The target is small ribosomal subunit protein bS6 from an unclassified member of candidate division Zixibacteria.

Target sequence: MRKYESTYILDPSLEANTIEERITKFNSTIISNGGNIIKLDRWGVRNLAYPIAGKSQGFYVLTLFEGKKETLVELERAYRLDEQVLRHLTIVLEKKQLKVLEKARESAPQA

Starting nanobody, numbered sequentially along the chain: EVQLVESGGGLVQAGGSLRLSCVASGIDFSKGMLAWYRQPPGNERDWVATILKDVTRLADSVKGRFTVSRDNAKNTLYLQMNSLEPEDTATYYCWDIYHDIWGQGTLVTVSS

The two are predicted to dock like this:
């Protein structure tokens, strides 16, 4: 089991229900393939550094999860097959990267 | 106001069973991604179970003994705990992952 940070960007014109269906599809892929979600953040609509498929904005979702190699393979396949995913990036988190994320999180508001 | 309220905890002898409930108000569980976590005394919070649509996953330490389910009509998440062991002693928390809301917890104590 390894920890991953996965960011994907959806078409910003999608209706809220369609966005939630995509989030559920990708989370189901993680769970069905031996993964567990640690954190899910909907960052929402953000400007893109440059246009993607004629879009200047995208709906960003960040997922922190742990899983097996198969978990990552199936998640990335699901991203590639979905026409509404404008971009995705998944990185593996090592202990030093987790410490950096923990320190950055200390500056964020928490309930 | 949005709230998650756990119930069903208590004192039980090893080998016994309990069913925990988590009732949501102010939000709809039917399409949610829901989880049970537990915090043993003096330890960090551990993942127990997750349910999303019809897909469930359980931690290896509870596989075959625990079952997670939900009743959408009652807006309630369940954790059925069988063959309880002293190591299952913990405060059990309900988490709505999509709304990032936790319940206050319900204490389960398993005596030998």
């Amino acid at each position: 089991m390894r920890k991953y940070e996965s960011t994907y960007i959806l078409d910003p014109s999608l209706e809220a229900n369609t966005i939630e269906e995509r989030i559920t599809k990708f989370n189901s892929t993680i769970i069905s393939n031996g993964g567990n979600i640690i954190k899910l953040d909907r960052w929402g609509v953000r400007n893109l550094a440059y246009p993607i498929a004629g879009k200047s904005q995208g709906f960003y979702v960040l997922t922190l999860f742990e899983g097996k190699k198969e978990t990552l393979v199936e998640l990335e396949r699901a991203y590639r097959l979905d026409e509404q995913v404008l971009r995705h990036l998944t990185i593996v988190l090592e202990k030093k990267q987790l410490k950096v994320l923990e320190k950055a999180r200390e500056s964020a508001p928490q309930a | 106001e949005v709230q998650l309220v756990e119930s069903g905890g208590g004192l039980v002898q090893a080998g016994g069973s309990l069913r925990l409930s988590c009732v949501a108000s102010g939000i709809d569980f039917s399409k949610g991604m829901l989880a049970w976590y537990r915090q043993p005394p003096g330890n960090e919070r551990d993942w127990v179970a997750t349910i999303l649509k019809d897909v469930t996953r359980l931690a290896d330490s509870v596989k075959g003994r625990f079952t997670v389910s939900r009743d959408n009509a009652k807006n309630t998440l369940y954790l059925q705990m069988n063959s309880l062991e002293p190591e299952d002693t913990a405060t059990y928390y309900c988490w709505d992952i999509y709304h990032d809301i936790w319940g206050q917890g319900t204490l389960v104590t398993v005596s030998s």

Every structure and outcome here is a computed prediction, and binding has not been measured.

## Mutant 1: Met33→Arg

Met33, in the binder's CDR1, rests against target Asn27, Ile31 and Ile37. What happens when it becomes arginine?

Result: The mutant comes out far behind the starting design in the prediction, with no reliable placement on the target. A charge is probably hard to accommodate beside the isoleucines. The start remains the running best.

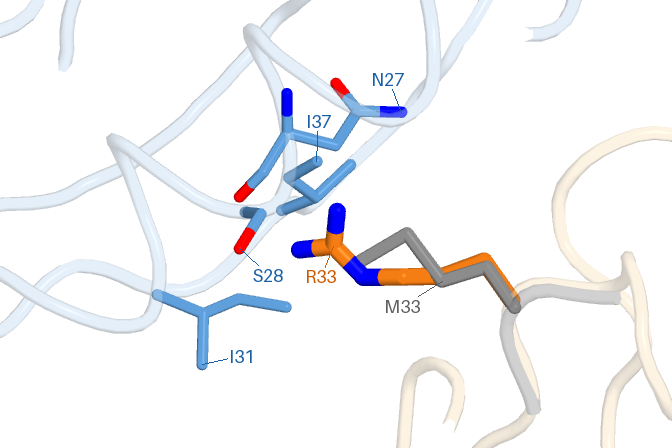
Met33→Arg overlaid on the earlier pose, with the old side chain gray, the new one orange and target Asn27, Ser28, Ile31 and Ile37 blue. These views use one predicted model apiece and draw its polar contacts as dashes; only those that persist from model to model count as bonds in the text.

## Mutant 2: Val55→Ile

Binder Val55, in CDR2, touches Ile31 on a target helix. What does an extra carbon do here?

Result: The prediction puts this mutant ahead, and it becomes the running best. Ile55 keeps the Ile31 contact and also reaches target Ser28, which suggests that the larger branched side chain covers the helix better.

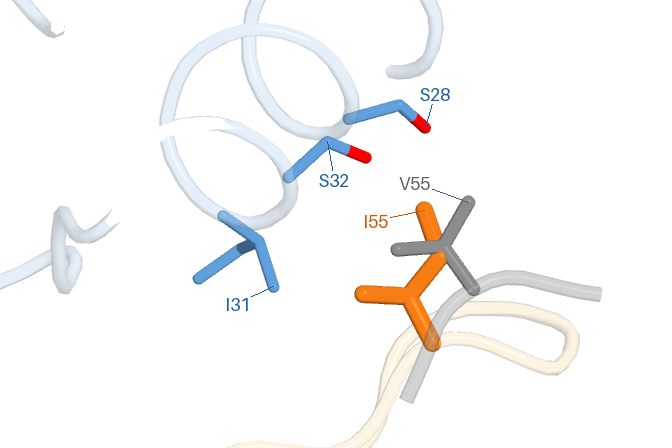
Val55→Ile beside target Ser28, Ile31 and Ser32.

## Mutant 3: Arg57→Gln

Binder Arg57, in CDR2, lies against target Ile31 and Gly34 and hydrogen-bonds to the backbone of Gly35. How does glutamine compare?

Result: It falls far behind the running best in the prediction, and no dependable complex emerges. Glutamine can donate hydrogen bonds, but may lack the reach or charge that suits the loop after the target helix.

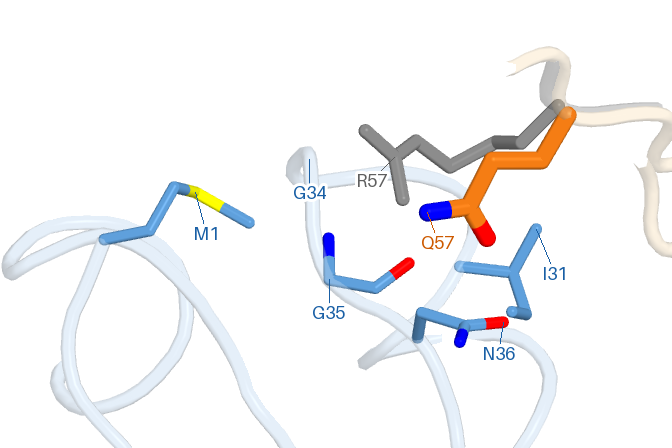
Arg57→Gln overlaid on the earlier pose, near target Ile31, Gly34, Gly35 and Asn36.

## Mutant 4: Tyr98→Phe

Binder Tyr98, in CDR3, touches target Ile23 and Leu40 and hydrogen-bonds to Thr24 and Asn27, while its backbone bonds to Arg42. What follows from removing its hydroxyl?

Result: The mutant comes out behind in the prediction. Phe98 keeps the nonpolar contacts and backbone bond but loses the side-chain bonds with nothing in their place, the likely cost. Elsewhere, binder Trp47 and Thr50 lose their bonds to target Asn36, Ile55 leaves target Ser28, and Thr50 meets target Ile31.

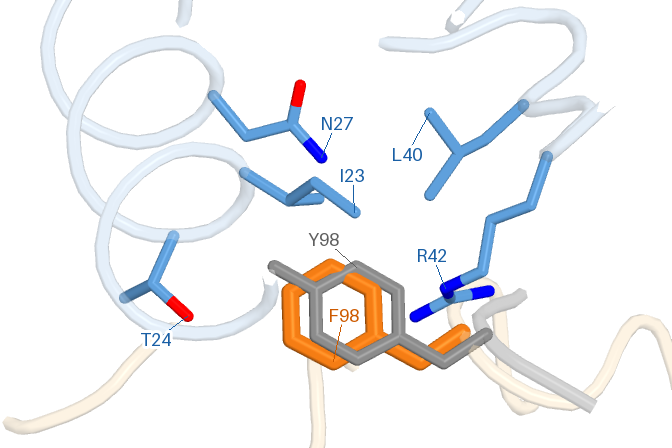
Tyr98→Phe among target Ile23, Thr24, Asn27, Leu40 and Arg42.

## Mutant 5: Tyr98→Trp

Binder Tyr98 still sits against target Ile23 and Leu40, bonded to Thr24 and Asn27. How does a larger ring fare?

Result: The two designs come out about level in the prediction, and tyrosine stays. Trp98 loses those bonds but keeps Ile23, Leu40 and the backbone bond, and spreads onto target Glu20 and Arg42. Binder Ile97 also reaches Leu40. The broader contact may offset the missing bonds.

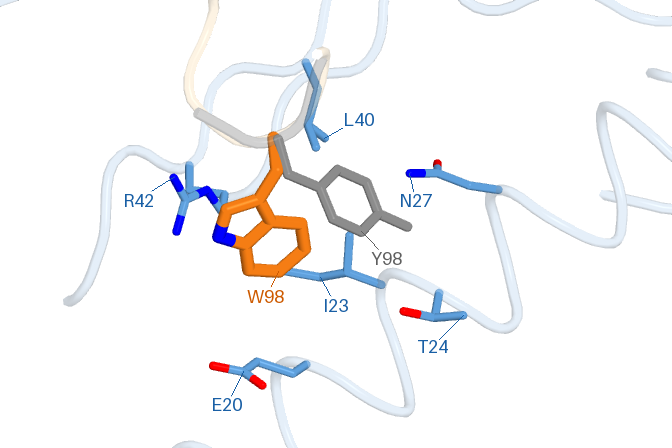
Tyr98→Trp among target Glu20, Ile23, Thr24, Asn27, Leu40 and Arg42.

## Mutant 6: Lys53→Glu

Binder Lys53, in CDR2, leans on target Thr24. What is the effect of reversing its charge?

Result: In the prediction, the change leaves the design behind the running best. Glu53 still touches Thr24, but binder Trp47 and Thr50 lose their hydrogen bonds to target Asn36. The local contact does not explain the outcome.

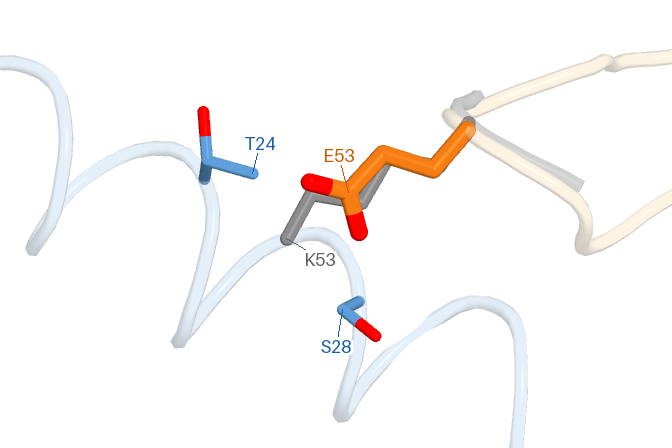
Lys53→Glu beside target Thr24 and Ser28.

## Mutant 7: Arg57→Thr

Binder Arg57 stretches past target Ile31 and Gly34 to the Gly35 backbone. What if a short, branched threonine takes its place?

Result: This mutant lands far behind in the prediction, with its position on the target uncertain. Threonine is probably too short to span both helix and loop.

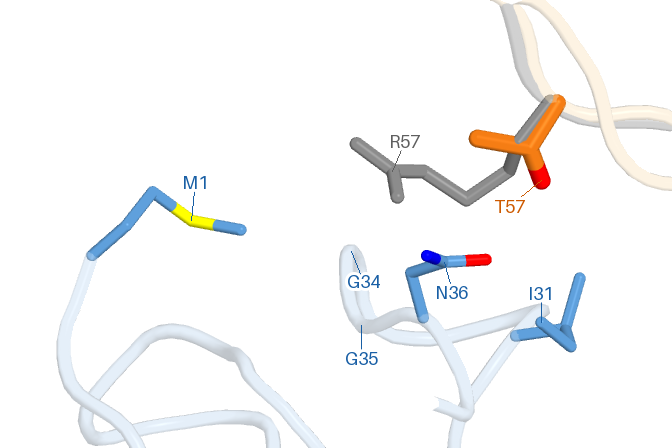
Arg57→Thr overlaid on the earlier pose, near target Ile31, Gly34, Gly35 and Asn36.

## Mutant 8: Met33→Tyr

Binder Met33 meets Asn27 and Ile31 of the target helix and Ile37 of the neighboring strand. How does an aromatic residue do there?

Result: Tyrosine comes out far behind in the prediction and yields no convincing docked arrangement. Its rigid ring may be too bulky for the space that methionine occupies.

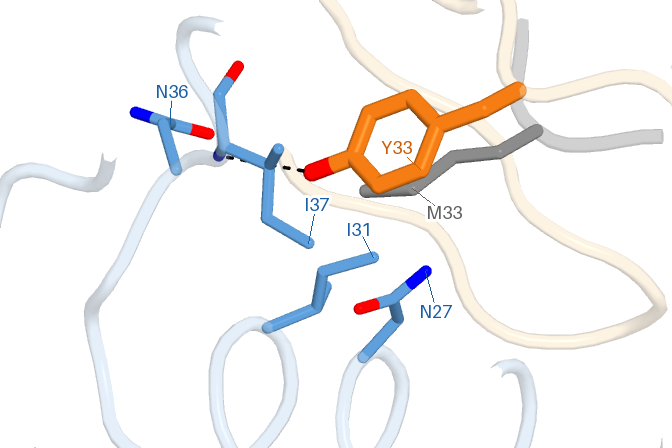
Met33→Tyr near target Asn27, Ile31, Asn36 and Ile37.

## Mutant 9: Leu52→Thr

Binder Leu52, in CDR2, lies along the target helix at Thr24, Asn27 and Ser28. With these polar neighbors, how does threonine compare?

Result: The prediction places it far behind, without a trustworthy binding geometry. Polar residues also present carbon surfaces, and leucine probably covers them in a way the smaller threonine cannot.

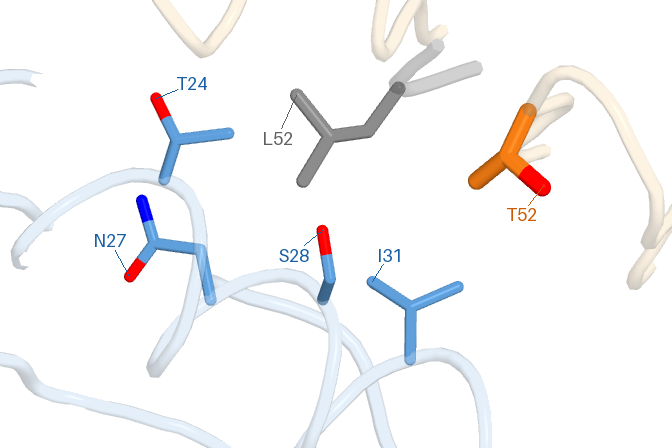
Leu52→Thr near target Thr24, Asn27, Ser28 and Ile31.

## Mutant 10: Met33→Leu

Binder Met33 extends its flexible chain to target Asn27, Ile31 and Ile37. What happens with a branched leucine?

Result: The mutant comes out far ahead in the prediction, so Leu33 joins Ile55 in the running best. Leu33 retains only the Ile37 contact. Target Asn36 now hydrogen-bonds to binder Arg57 instead of Trp47 and Thr50, and binder Leu52 leaves target Ser28. The contacts alone do not explain so large a gain, though a less flexible nonpolar side chain of similar size may seat the binder better.

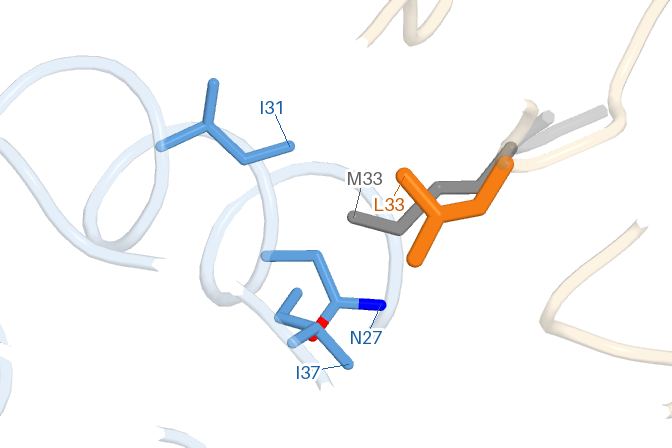
Met33→Leu beside target Asn27, Ile31 and Ile37.

## Mutant 11: Leu33→Val

Binder Leu33 now rests on target Ile37. How does valine, one carbon smaller, compare?

Result: Valine ends up far behind in the prediction, and the complex is no longer well defined. It may fall short of Ile37, suggesting that this position depends on length and shape as well as nonpolar character.

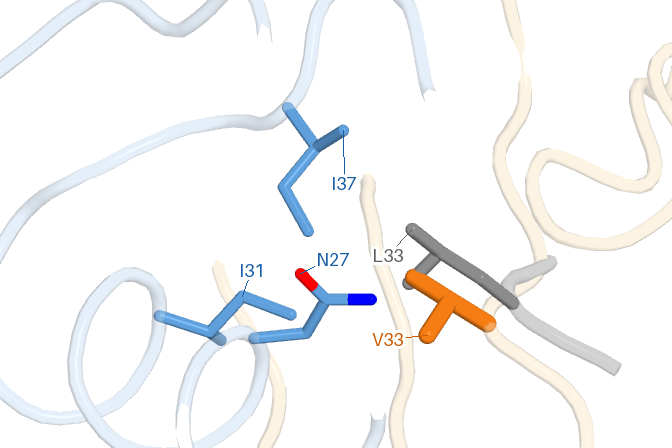
Leu33→Val near target Asn27, Ile31 and Ile37.

## Mutant 12: Ile55→Leu

In the running best, binder Ile55 touches target Ser28. What does moving its branch point do?

Result: The mutant comes out behind in the prediction. Leu55 touches both Ser28 and Ile31 on the target, while binder Leu52 regains Ser28 and binder Tyr98 meets target Ile23. Target Asn36, however, trades its hydrogen bond with binder Arg57 for one with Thr50. That exchange may outweigh the added contact.

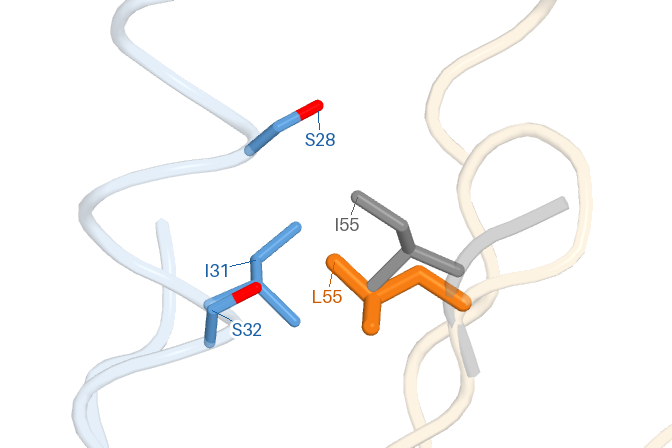
Ile55→Leu beside target Ser28, Ile31 and Ser32.

## Mutant 13: Ile97→Trp

Binder Ile97, in CDR3, only grazes the target strand at Ile37, Ile38 and Lys39. What comes of a much larger side chain?

Result: The prediction puts tryptophan far behind and finds no reliable way to dock the binder. Light contact need not mean spare room, and the ring probably crowds the strand.

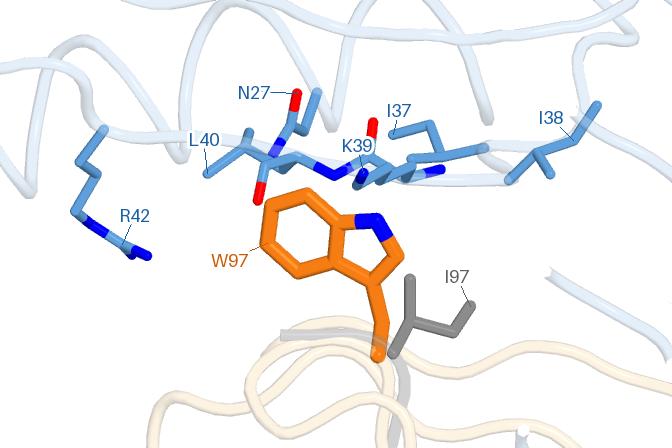
Ile97→Trp overlaid on the earlier pose, near target Ile37, Ile38, Lys39 and Leu40.

## Mutant 14: Thr50→Tyr

Binder Thr50, in CDR2, sits against target Ile31. How does the design respond to tyrosine here?

Result: It drops far behind in the prediction, with no credible placement on the target. The gap between binder and helix may admit only a small residue.

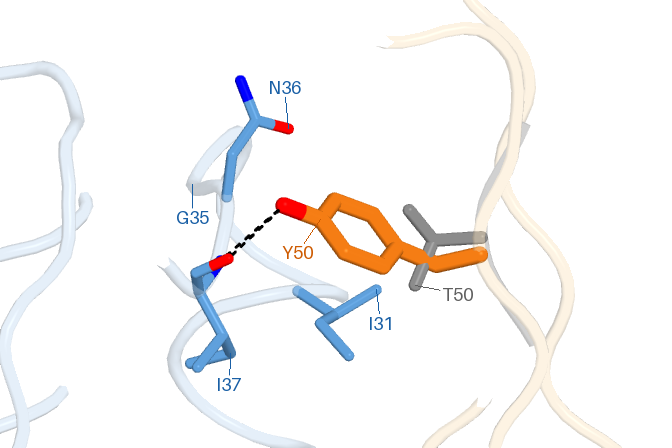
Thr50→Tyr near target Ile31, Gly35, Asn36 and Ile37.

## Mutant 15: Arg57→Asn

Binder Arg57 now touches target Ile31 and Gly34 and hydrogen-bonds to Asn36 and the Gly35 backbone. What does asparagine make of this site?

Result: The mutant comes out far behind in the prediction. Asn57 touches Gly34 and bonds to the backbones of both glycines, but loses Ile31 and Asn36. Binder Tyr37 picks up a bond to Asn36, and binder Ile97 meets target Ile37. Taken with glutamine and threonine, this suggests that arginine's length or charge matters beyond its backbone bonding.

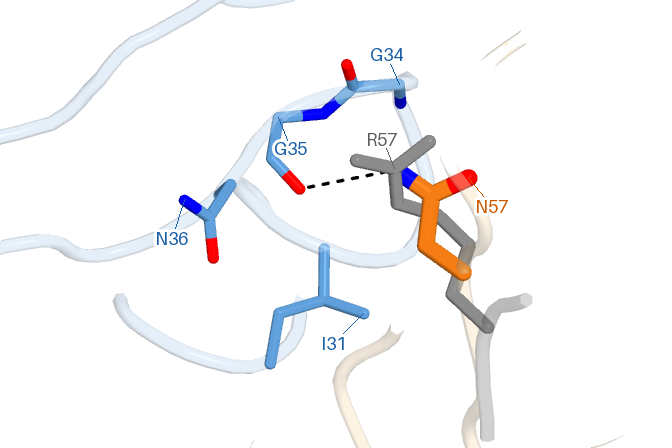
Arg57→Asn beside target Ile31, Gly34, Gly35 and Asn36.

## Mutant 16: Tyr98→Arg

Binder Tyr98 currently hydrogen-bonds to target Asn27 and rests on Leu40. How does arginine, another long hydrogen-bond donor, fare?

Result: Arginine finishes far behind in the prediction, leaving the binding arrangement unresolved. Phenylalanine and tryptophan both stayed docked, so an aromatic ring seems important. Repulsion from nearby target Arg42 may contribute.

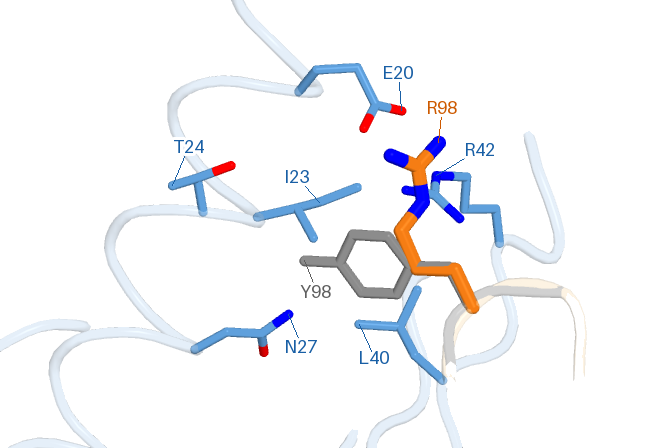
Tyr98→Arg overlaid on the earlier pose, near target Ile23, Asn27, Leu40 and Arg42.

## Mutant 17: Asp100→Gln

Binder Asp100, in CDR3, makes no consistent contact with the target. What happens when it becomes a longer, neutral glutamine?

Result: The mutant comes out ahead in the prediction and takes over as the running best. Gln100 hydrogen-bonds to the backbone of target Ile38 and lies against Lys39. Binder Ile97 settles on target Ile37, while Ile55 leaves target Ser28. Glutamine's extra reach and its ability to donate a hydrogen bond probably let it engage the strand.

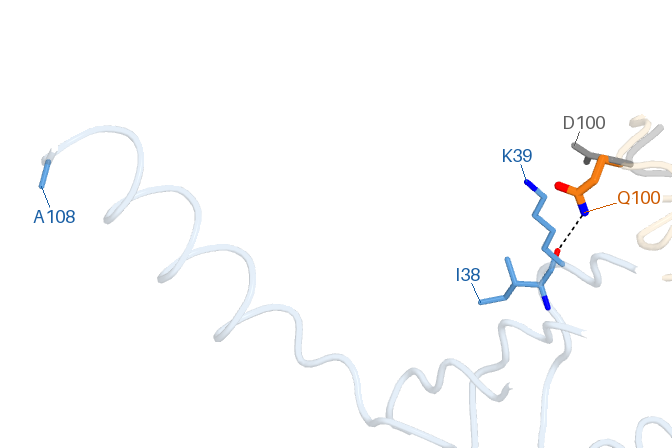
Asp100→Gln with target Ile38, Lys39 and Ala108.

## Mutant 18: Ile97→Met

Binder Ile97 now touches target Ile37. What does a longer, unbranched methionine do here?

Result: In the prediction it falls far behind, and isoleucine stays. Met97 reaches target Lys39 and Leu40 as well as Ile37, and binder Leu33 and Leu52 gain contact with the helix. However, binder Arg57 and Gln100 lose their bonds to the backbones of target Ile31 and Ile38, respectively. As with tryptophan, a longer side chain may disturb how the binder sits.

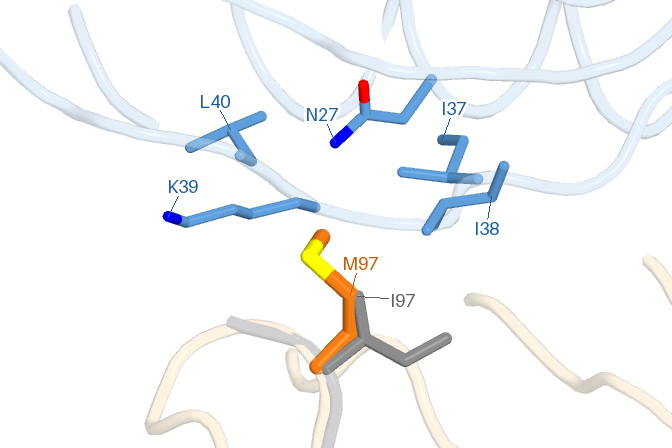
Ile97→Met with the earlier binder overlaid on the new pose, near target Ile37, Ile38, Lys39 and Leu40.

## The final design

The best design overall carries Met33→Leu + Val55→Ile + Asp100→Gln. It comes out far ahead of the start in the prediction, with a confidently modelled interface.

Final sequence: EVQLVESGGGLVQAGGSLRLSCVASGIDFSKGLLAWYRQPPGNERDWVATILKDITRLADSVKGRFTVSRDNAKNTLYLQMNSLEPEDTATYYCWDIYHQIWGQGTLVTVSS

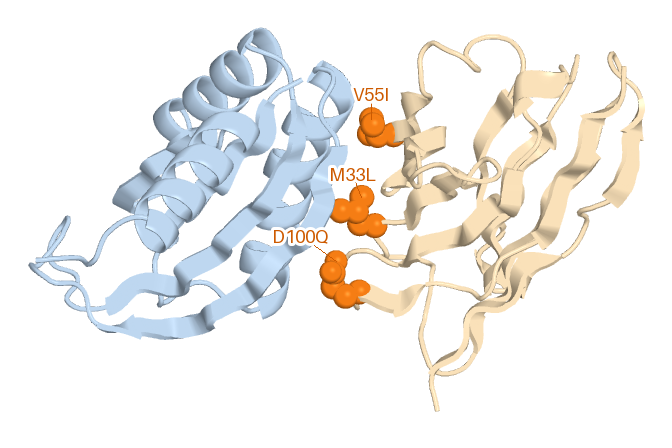
The final complex, with the target pale blue, the binder pale orange and the side chains that differ from the start shown as orange spheres.

## What this target wants

The predictions favor closely fitted nonpolar side chains against the target's helix and adjacent strand, around Ile31 and Ile37. At binder position 33, leucine does best among the residues tried, while smaller, aromatic and charged replacements do far worse. Along the helix, the favored binder residues are leucine at 52, isoleucine at 55, a small threonine at 50 and lysine rather than glutamate at 53. A compact isoleucine at 97 suits the strand. Binder Trp47 and Trp95 also touch the target, at Asn36 and Ile38, but their importance is untested.

Around this patch, the predictions favor side chains long enough to reach hydrogen-bond partners. Binder Arg57 engages target Asn36 and the backbones of Ile31 and Gly35, and binder Gln100 reaches the backbone of target Ile38. Position 98 prefers an aromatic ring against target Leu40, either tyrosine with its bond to Asn27 or, in the earlier design where it was tried, the broader tryptophan.

The changes to avoid, by these predictions, are shortening binder Arg57 or Leu52, placing arginine at 33 or 98, and putting large rings at 33, 50 or 97. Extra contact is also a doubtful trade when it costs the hydrogen bonds of Arg57 or Gln100.